Engineer: How does an antibody grip a surface where acidic side chains lie among threonines, valines and a proline? The site offers charges that are costly to bury, alongside small nonpolar patches. It belongs to a subtilisin inhibitor domain-containing protein from Thermomonosporaceae.

The target is: MRGLRSATTLAMVAAALSVTAAPAALADSGRLTLGIRWHDTGVTETVTLSCDPVGGTHPDAADACADLAKADGDITRIPPANAVCVAVYEPVTAYASGTWNGRSVYFSKVCTNDACADVATGGNVFHF

The starting antibody Fv is: VH: QITLKESGPTLVKPTQTLTLTCTVSGFSLKSFKVHWIRQPPGKALEWLGVIGLQSETYYNAAFMSRLTITKDNSKNQVVLTMNNMDPVDTATYYCARQRKPLVHFDYWGQGTLVTVSS VL: DIQMTQSPSSLSASVGDRVTITCKASQDIYSFLAWYQQKPGKAPKLLIYDASTRRTGVPDRFSGSGYGTDFTFTISSLQPEDIATYFCQQFTTKQPTFGQGTKLEIK

Co-folded model of the target and the binder:
Amino acid sequence: MRGLRSATTLAMVAAALSVTAAPAALADSGRLTLGIRWHDTGVTETVTLSCDPVGGTHPDAADACADLAKADGDITRIPPANAVCVAVYEPVTAYASGTWNGRSVYFSKVCTNDACADVATGGNVFHF
Amino acid sequence: QITLKESGPTLVKPTQTLTLTCTVSGFSLKSFKVHWIRQPPGKALEWLGVIGLQSETYYNAAFMSRLTITKDNSKNQVVLTMNNMDPVDTATYYCARQRKPLVHFDYWGQGTLVTVSS
Amino acid sequence: DIQMTQSPSSLSASVGDRVTITCKASQDIYSFLAWYQQKPGKAPKLLIYDASTRRTGVPDRFSGSGYGTDFTFTISSLQPEDIATYFCQQFTTKQPTFGQGTKLEIK
């Protein structure tokens, strides 16, 4: 709608300073398909994740959503878990696609195996 | 409450096919992998195989020629089929839930003893 | 296959004793080892994973240590309810393997 009154009461500088304020609420803040694809076999395992409210088939959906919220949906900003992954070479691609607060989200990372993909992405988002 | 329960015959004759059903509750088979593991009397546990989130299977090489694992997500059931049973296959059979990222098992069924004899 | 060898195969100890069980792997498994407790007639129960991490709700008297091929499980002060078979499991690959177990009895 207009923001005509918002232009008037803008405290424009203040509005600019809080530009990242949460957007208007949707039924959920995020909706992702998360997957692991094994290079050697082409096998893919996928889960769905929705956030705020928490849902989907992800076994740790609440923790995954918490990590995504801290990172504003950008999986590359999630710090690695403080853990050692197994040294087995079974290369995978960890991938995600969907939306977060109205924005398209894409992620893809090649990892030594699925456990290493989990550690590299914080131990929650790909913990399936 | 997370539960797994094995059901099926307790006595099988040599050469017959064993079919066991693991019925799960408190979690979705779309979210967790389920394994079959057996324990011969007085011996170590032996891993048989796993069925994954997209029904992909991986079997212990020693059993893969006669082993099939399937599942029905809507019925919460994982089914083990083992052909050509022999008395050495006498064991307690368990289903167990894997919690990623690594293959260790946080919940097990109570197990069912299957005796193979003439 | 990675073979897991446990010792001893059985032992008896008194309440309050320190109990130690060892597990050896046939090749390097780093820290990817779990310990289970199986009480008579019951399903196995996961106690320790990643060699030394206690599962939530497991009493502090249970501990694990080791890296590579040699691993140790310890009960610092044996309690009557600890009568069970204990076994290790490696999980470095998709095909887990188990130790043959140690039967623990209380005198």
């Amino acid at each position: 709608m207009r923001g005509l009154r918002s232009a008037t009461t803008l405290a424009m500088v203040a509005a600019a300073l809080s530009v990242t304020a949460a957007p208007a609420a949707l039924a959920d803040s995020g909706r992702l398909t998360l997957g692991i694809r094994w290079h050697d076999t082409g096998v893919t395992e996928t889960v769905t994740l929705s956030c705020d409210p928490v849902g989907g088939t992800h076994p740790d959906a609440a923790d995954a959503c918490a990590d995504l919220a801290k990172a504003d949906g950008d999986i590359t900003r999630i710090p690695p878990a403080n853990a050692v992954c197994v040294a087995v070479y079974e290369p995978v691609t960890a991938y995600a696609s969907g939306t977060w607060n109205g924005r398209s989200v894409y992620f893809s990372k090649v990892c030594t195996n699925d456990a290493c993909a989990d550690v590299a992405t914080g131990g929650n988002v790909f913990h399936f | 409450q997370i539960t797994l329960k094995e059901s099926g015959p307790t006595l099988v004759k040599p050469t017959q096919t064993l079919t066991l059903t693991c019925t799960v509750s408190g979690f979705s088979l779309k979210s967790f992998k389920v394994h079959w593991i057996r324990q011969p009397p007085g011996k170590a546990l032996e891993w048989l195989g796993v069925i994954g989130l997209q029904s992909e299977t991986y079997y212990n090489a020693a059993f893969m020629s006669r082993l099939t694992i399937t599942k029905d997500n809507s019925k919460n059931q994982v089914v083990l089929t083992m052909n050509n049973m022999d008395p050495v296959d006498t064991a307690t059979y368990y289903c167990a839930r894997q919690r990623k990222p690594l293959v260790h098992f946080d919940y097990w069924g109570q197990g069912t003893l299957v005796t193979v004899s003439s | 296959d990675i073979q897991m060898t446990q010792s001893p195969s059985s032992l008896s100890a008194s309440v309050g004793d320190r109990v130690t069980i060892t597990c050896k792997a046939s090749q390097d498994i780093y820290s990817f080892l779990a310990w289970y407790q199986q009480k008579p007639g019951k399903a196995p129960k996961l106690l320790i994973y990643d060699a030394s991490t206690r599962r939530t709700g497991v009493p502090d008297r249970f501990s694990g240590s080791g890296y590579g091929t040699d691993f140790t499980f310890t009960i610092s002060s044996l309690q009557p309810e600890d009568i069970a078979t204990y076994f290790c499991q490696q999980f470095t690959t998709k095909q887990p393997t188990f130790g043959q177990g140690t039967k623990l009895e209380i005198k």

Analyst: Every structure and binding outcome here comes from computation, not experiment. H: and L: mark the binder's heavy and light chains, target residues have no prefix, and numbering is sequential along each chain.

Engineer: What does L:F32V do in CDR-L1?

Analyst: Predicted affinity is much higher, and this candidate becomes the best design so far. Phenylalanine lies against C85 and V86, while valine keeps only V86. Elsewhere, H:P101 loses H127 but reaches D114, H:L102 meets A115, and L:T92 meets V88. The smaller side chain may let the neighbouring loops settle closer.

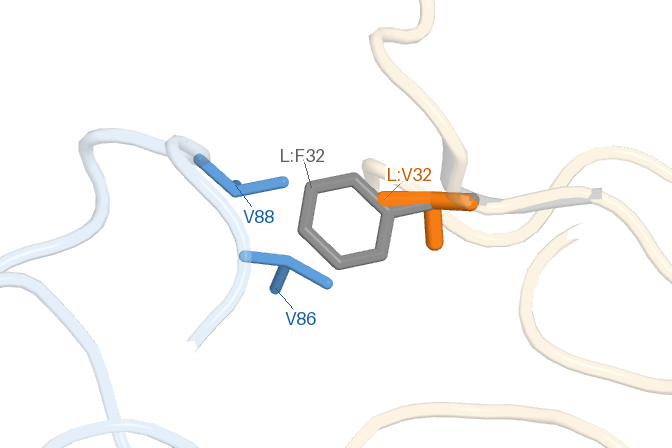
L:F32V near V86 and V88, with the old binder laid onto the new pose, the old side chain gray, the new one orange and target residues blue. Only one of the repeated predictions is pictured each time, with dashes for its possible hydrogen bonds; the text counts only contacts that most of the models share.

Engineer: With that valine in place, what about H:L53N+H:K100N?

Analyst: The modelled interaction gets much weaker. Beforehand, H:L53 in CDR-H2 rests on E45, and H:K100 in CDR-H3 touches P59, H127 and F128. Short, polar asparagines may suit those surfaces poorly, but the candidate has no reliable pose, and the effects of the changes cannot be separated.

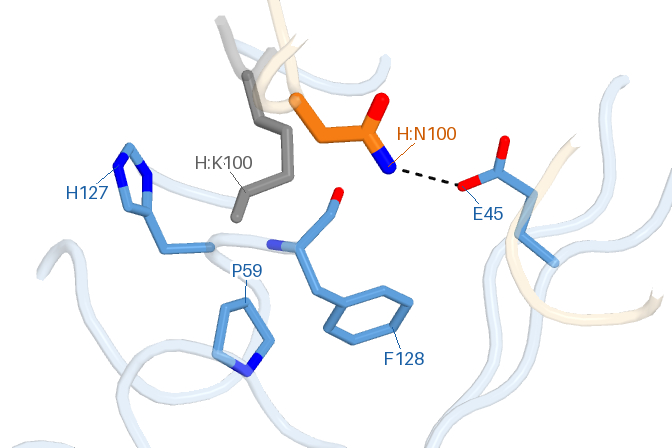
H:K100N with target residues E45, P59, H127 and F128.

Engineer: And H:K100V alone?

Analyst: It underperforms badly in silico, so lysine stays. The binder cannot be placed with confidence, which leaves valine's contacts unknown. Valine branches right beside the backbone, and I suspect that shape is awkward where the loop passes H127 and F128.

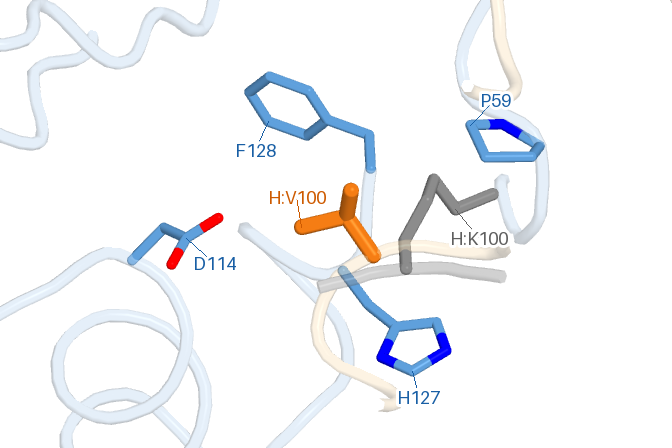
H:K100V with P59, D114, H127 and F128 of the target.

Engineer: How does H:S31G+H:G52A fare?

Analyst: Predicted affinity is far lower. H:S31 in CDR-H1 hydrogen-bonds to the T57 backbone and sits against P59, whereas glycine loses the bond and only grazes P59. Its neighbours H:K30 and H:F32 also let go of T57 and P59, respectively. Alanine in CDR-H2 makes fuller contact with E45, and nearby residues gain contacts with T41, T46 and P59. The loosened CDR-H1 is the likelier cause, though this pair cannot prove it.

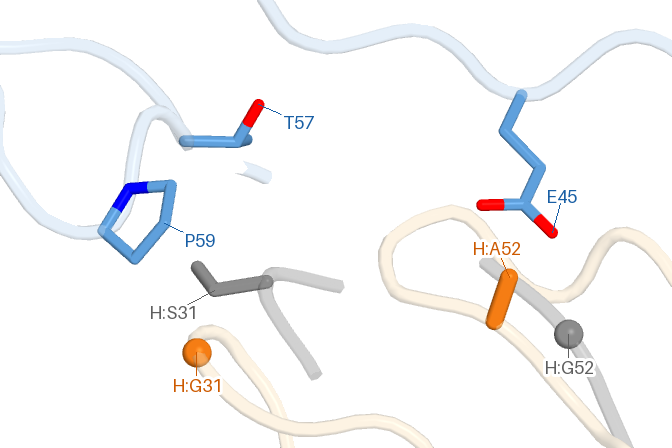
H:S31G+H:G52A beside E45, T57 and P59.

Engineer: What if that serine becomes tyrosine, H:S31Y?

Analyst: The modelled interaction is much weaker, and no dependable pose emerges. Tyrosine has a hydroxyl too, but at the far end of a ring, so it probably cannot reproduce serine's short reach to the T57 backbone.

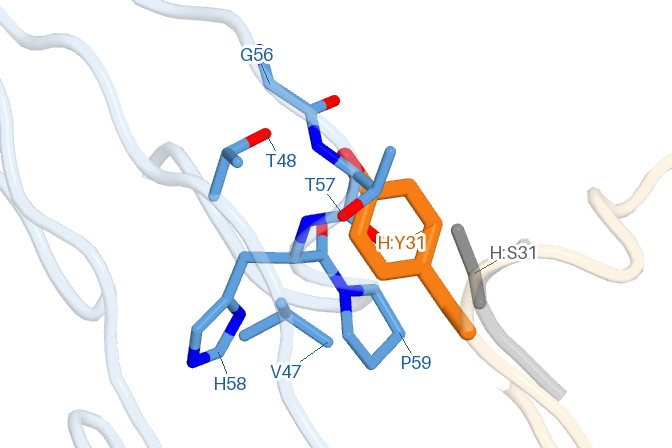
H:S31Y laid onto the earlier design's pose, near G56, T57, H58 and P59.

Engineer: What comes of H:L53Q+H:P101N?

Analyst: That candidate underperforms the best design so far by a wide margin in silico. It replaces the leucine against E45 and the CDR-H3 proline against D114 and A115 with polar amides. Their placement is too uncertain to interpret, and either change could be responsible.

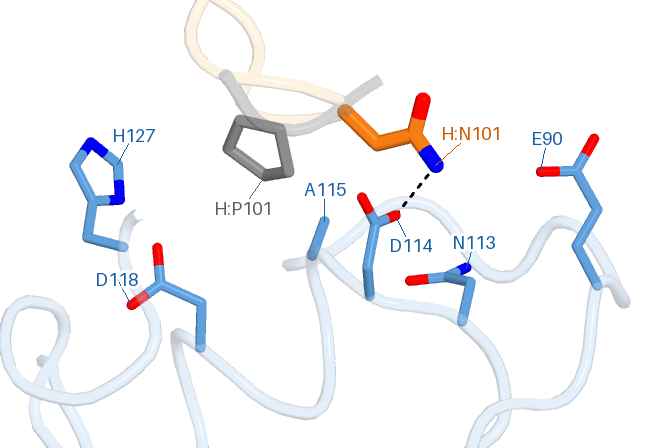
H:P101N with E90, N113, D114, A115, D118 and H127.

Engineer: And H:P101N by itself?

Analyst: Predicted affinity is again far lower, with no trustworthy pose, so this change is enough to do the damage. Proline restricts the backbone as well as touching D114 and A115, and asparagine may fail to hold the loop's shape. The effect of H:L53Q remains unknown.

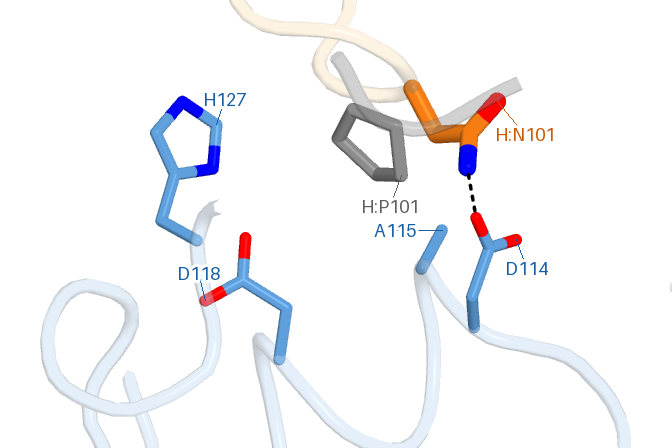
H:P101N with D114, A115, D118 and H127.

Engineer: Back in CDR-H1, what does H:S31F give?

Analyst: A much weaker modelled interaction, without a credible binding arrangement. Phenylalanine has no hydroxyl to offer the T57 backbone and adds bulk beside P59. Taken with glycine and tyrosine, it suggests that this position favors a small hydrogen-bonding side chain.

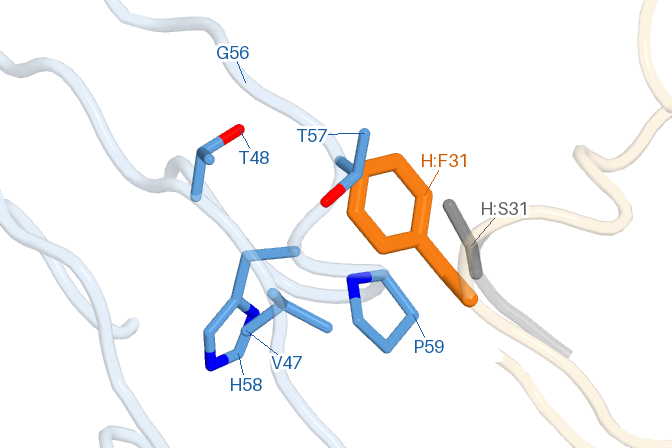
H:S31F laid onto the earlier design's pose, near G56, T57, H58 and P59.

Engineer: How about H:Q54E+H:L102R?

Analyst: It underperforms heavily in silico, and the contacts do not explain why. Glutamate in CDR-H2 keeps glutamine's hydrogen bonds to the T46 backbone and side chain. Arginine in CDR-H3 keeps leucine's contact with A115 and adds a salt bridge to D114, while L:Y30 shifts from A87 to V86. Placing an acid near E45, or stripping water from either new charge, might cost more than the bridge returns.

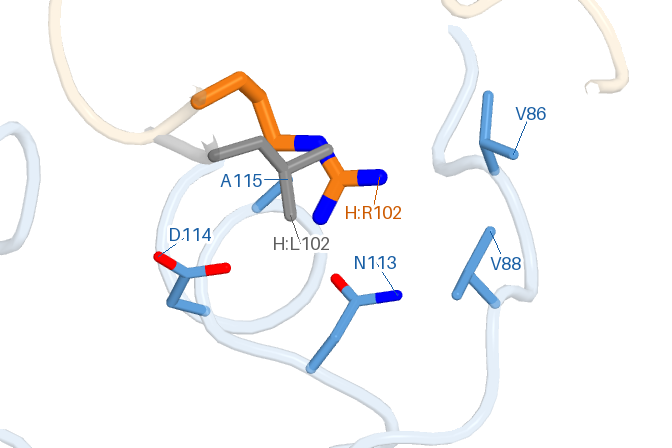
H:L102R with V86, V88, N113, D114 and A115.

Engineer: What happens with H:F32K?

Analyst: Predicted affinity is sharply lower. This CDR-H1 phenylalanine lies against P59, and aromatic rings generally pair well with proline. A flexible, charged lysine is presumably a poor substitute, although the complex is too uncertain to show where it goes.

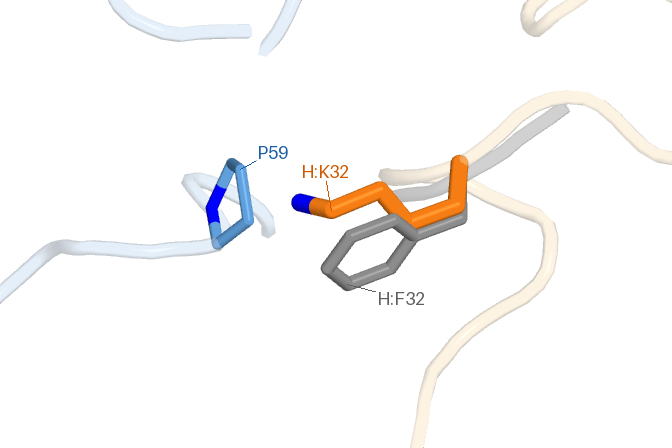
H:F32K laid onto the earlier design's pose, beside P59.

Engineer: And H:K30L, in the same loop?

Analyst: The modelled interaction gets stronger, so this change joins L:F32V in the best design so far. Leucine touches T57 just as lysine does. Farther away, H:R99 gains a salt bridge with D60, and H:K100 leaves P59. The T57 contact apparently needs no charge, and the benefit may come indirectly from a shift in fit.

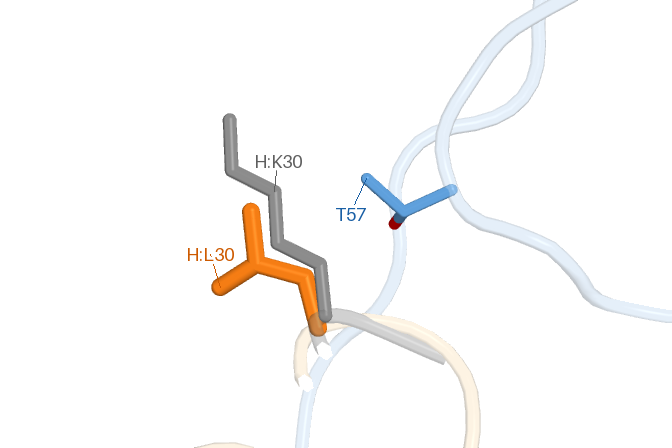
H:K30L beside T57.

Engineer: From there, what does H:G52L do?

Analyst: It outperforms in silico and is carried forward. Glycine hardly reaches E45, but leucine rests against it, and the backbones of H:L53 and H:Q54 now hydrogen-bond to that glutamate. E45 loses its salt bridge with H:K33, but also its closeness to the like-charged H:E56. I infer that packing, backbone bonds and reduced repulsion together outweigh the lost bridge.

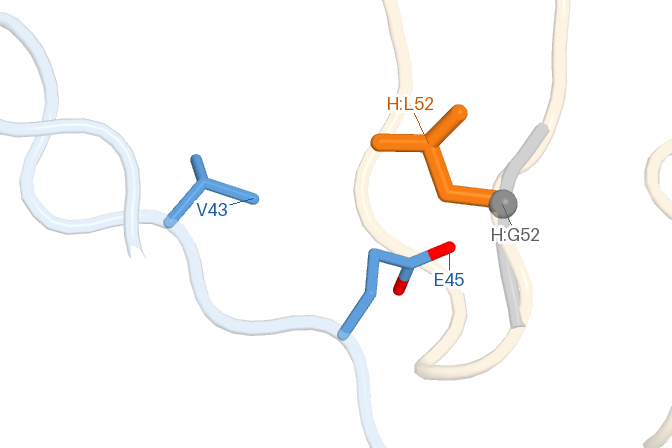
H:G52L beside V43 and E45.

Engineer: What about changing both chains, with H:K100G+L:T92L?

Analyst: Predicted affinity is higher, and both changes are kept. In the preceding design, H:K100 touches H127 and forms a salt bridge with D60. Glycine merely brushes H127 and F128, and the D60 bridge falls to H:R99. H:K33 gains a hydrogen bond to the F128 backbone, and H:L53 meets F128 as H:P101 leaves it. In CDR-L3, leucine covers V86 as well as V88, where threonine reaches only V88.

Glycine may allow room or a backbone shape that valine and asparagine do not, while leucine suits the nonpolar valines. Neither change is isolated, so the credit belongs to the pair.

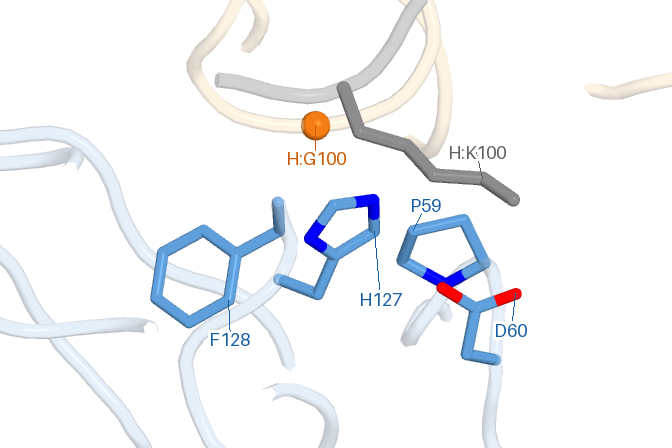
H:K100G with P59, D60, H127 and F128.

Engineer: How does H:L53F+H:L102I compare?

Analyst: The modelled interaction gets far weaker, so both leucines stay. Phenylalanine retains the contacts with E45 and F128 and adds V47, while isoleucine, like leucine here, only skims A115. However, H:K33 loses its bond to the F128 backbone, and L:K94 loses a salt bridge with D114. Either new shape could be nudging those polar partners apart.

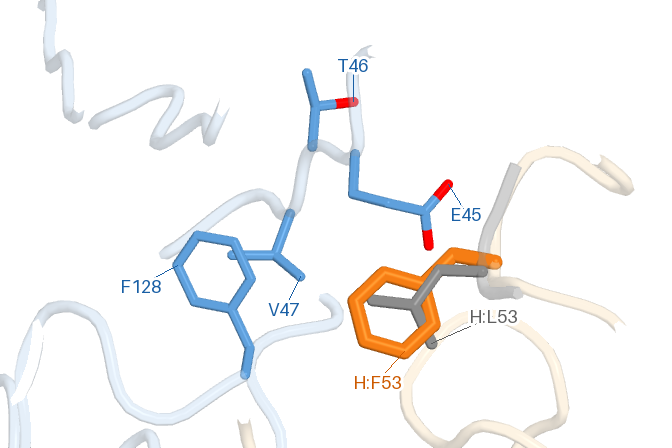
H:L53F with E45, T46, V47 and F128.

Engineer: And L:L92Y?

Analyst: Predicted affinity is about the same, and leucine is retained. Tyrosine covers V86 and V88 as leucine does, so its ring and hydroxyl seem tolerated without adding an advantage.

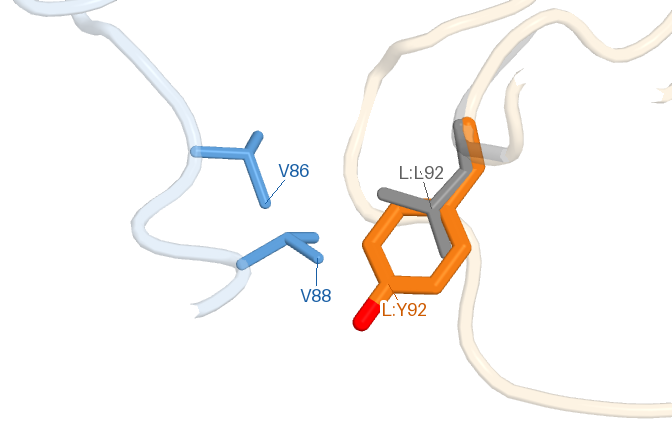
L:L92Y beside V86 and V88.

Engineer: Which design ranks highest overall?

Analyst: The one combining H:K30L+H:G52L+H:K100G+L:F32V+L:T92L. Its predicted affinity is far higher than the starting design's, and its interface is modelled with confidence.

Its sequence is: VH: QITLKESGPTLVKPTQTLTLTCTVSGFSLLSFKVHWIRQPPGKALEWLGVILLQSETYYNAAFMSRLTITKDNSKNQVVLTMNNMDPVDTATYYCARQRGPLVHFDYWGQGTLVTVSS VL: DIQMTQSPSSLSASVGDRVTITCKASQDIYSVLAWYQQKPGKAPKLLIYDASTRRTGVPDRFSGSGYGTDFTFTISSLQPEDIATYFCQQFLTKQPTFGQGTKLEIK

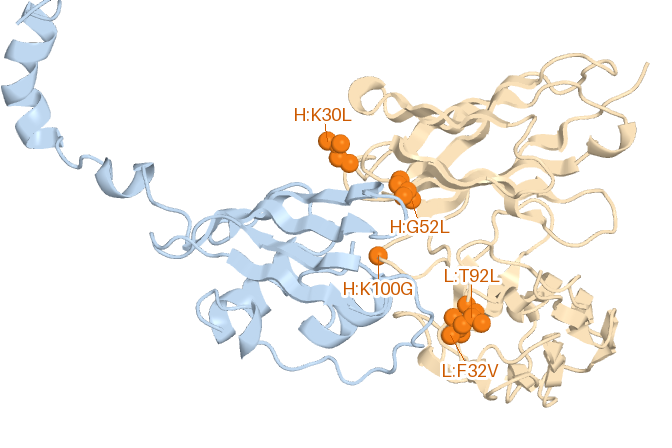
The whole final complex, with the target pale blue, the binder pale orange and side chains that differ from the start as orange spheres.

Engineer: So what does this target want from a binder?

Analyst: The predictions favor nonpolar packing around well-placed polar contacts. At T57 and P59, that means leucine at H:30, a small hydrogen-bonding serine at H:31 and an aromatic ring at H:32. Along E45 and T46, they favor leucines at H:52 and H:53, backbone hydrogen bonds to E45, and a neutral glutamine at H:54.

In CDR-H3, they favor proline at H:101 against the D114 to D118 helix, with glycine at H:100, at least alongside L:L92. Around V86 and V88, the preferred design uses L:Y30, a compact valine at L:32 and leucine at L:92, where tyrosine does about as well. Its charged anchors are H:R99 to D60, L:K94 to D114 and H:K33 to the F128 backbone.

The predictions argue against rings at H:31, lysine at H:32, valine at H:100 and asparagine at H:101. Changes at H:53, H:54 and H:102 deserve caution, though that evidence comes only from pairs. An added contact or salt bridge does not by itself mean higher predicted affinity, so judge each change by what happens across the whole interface.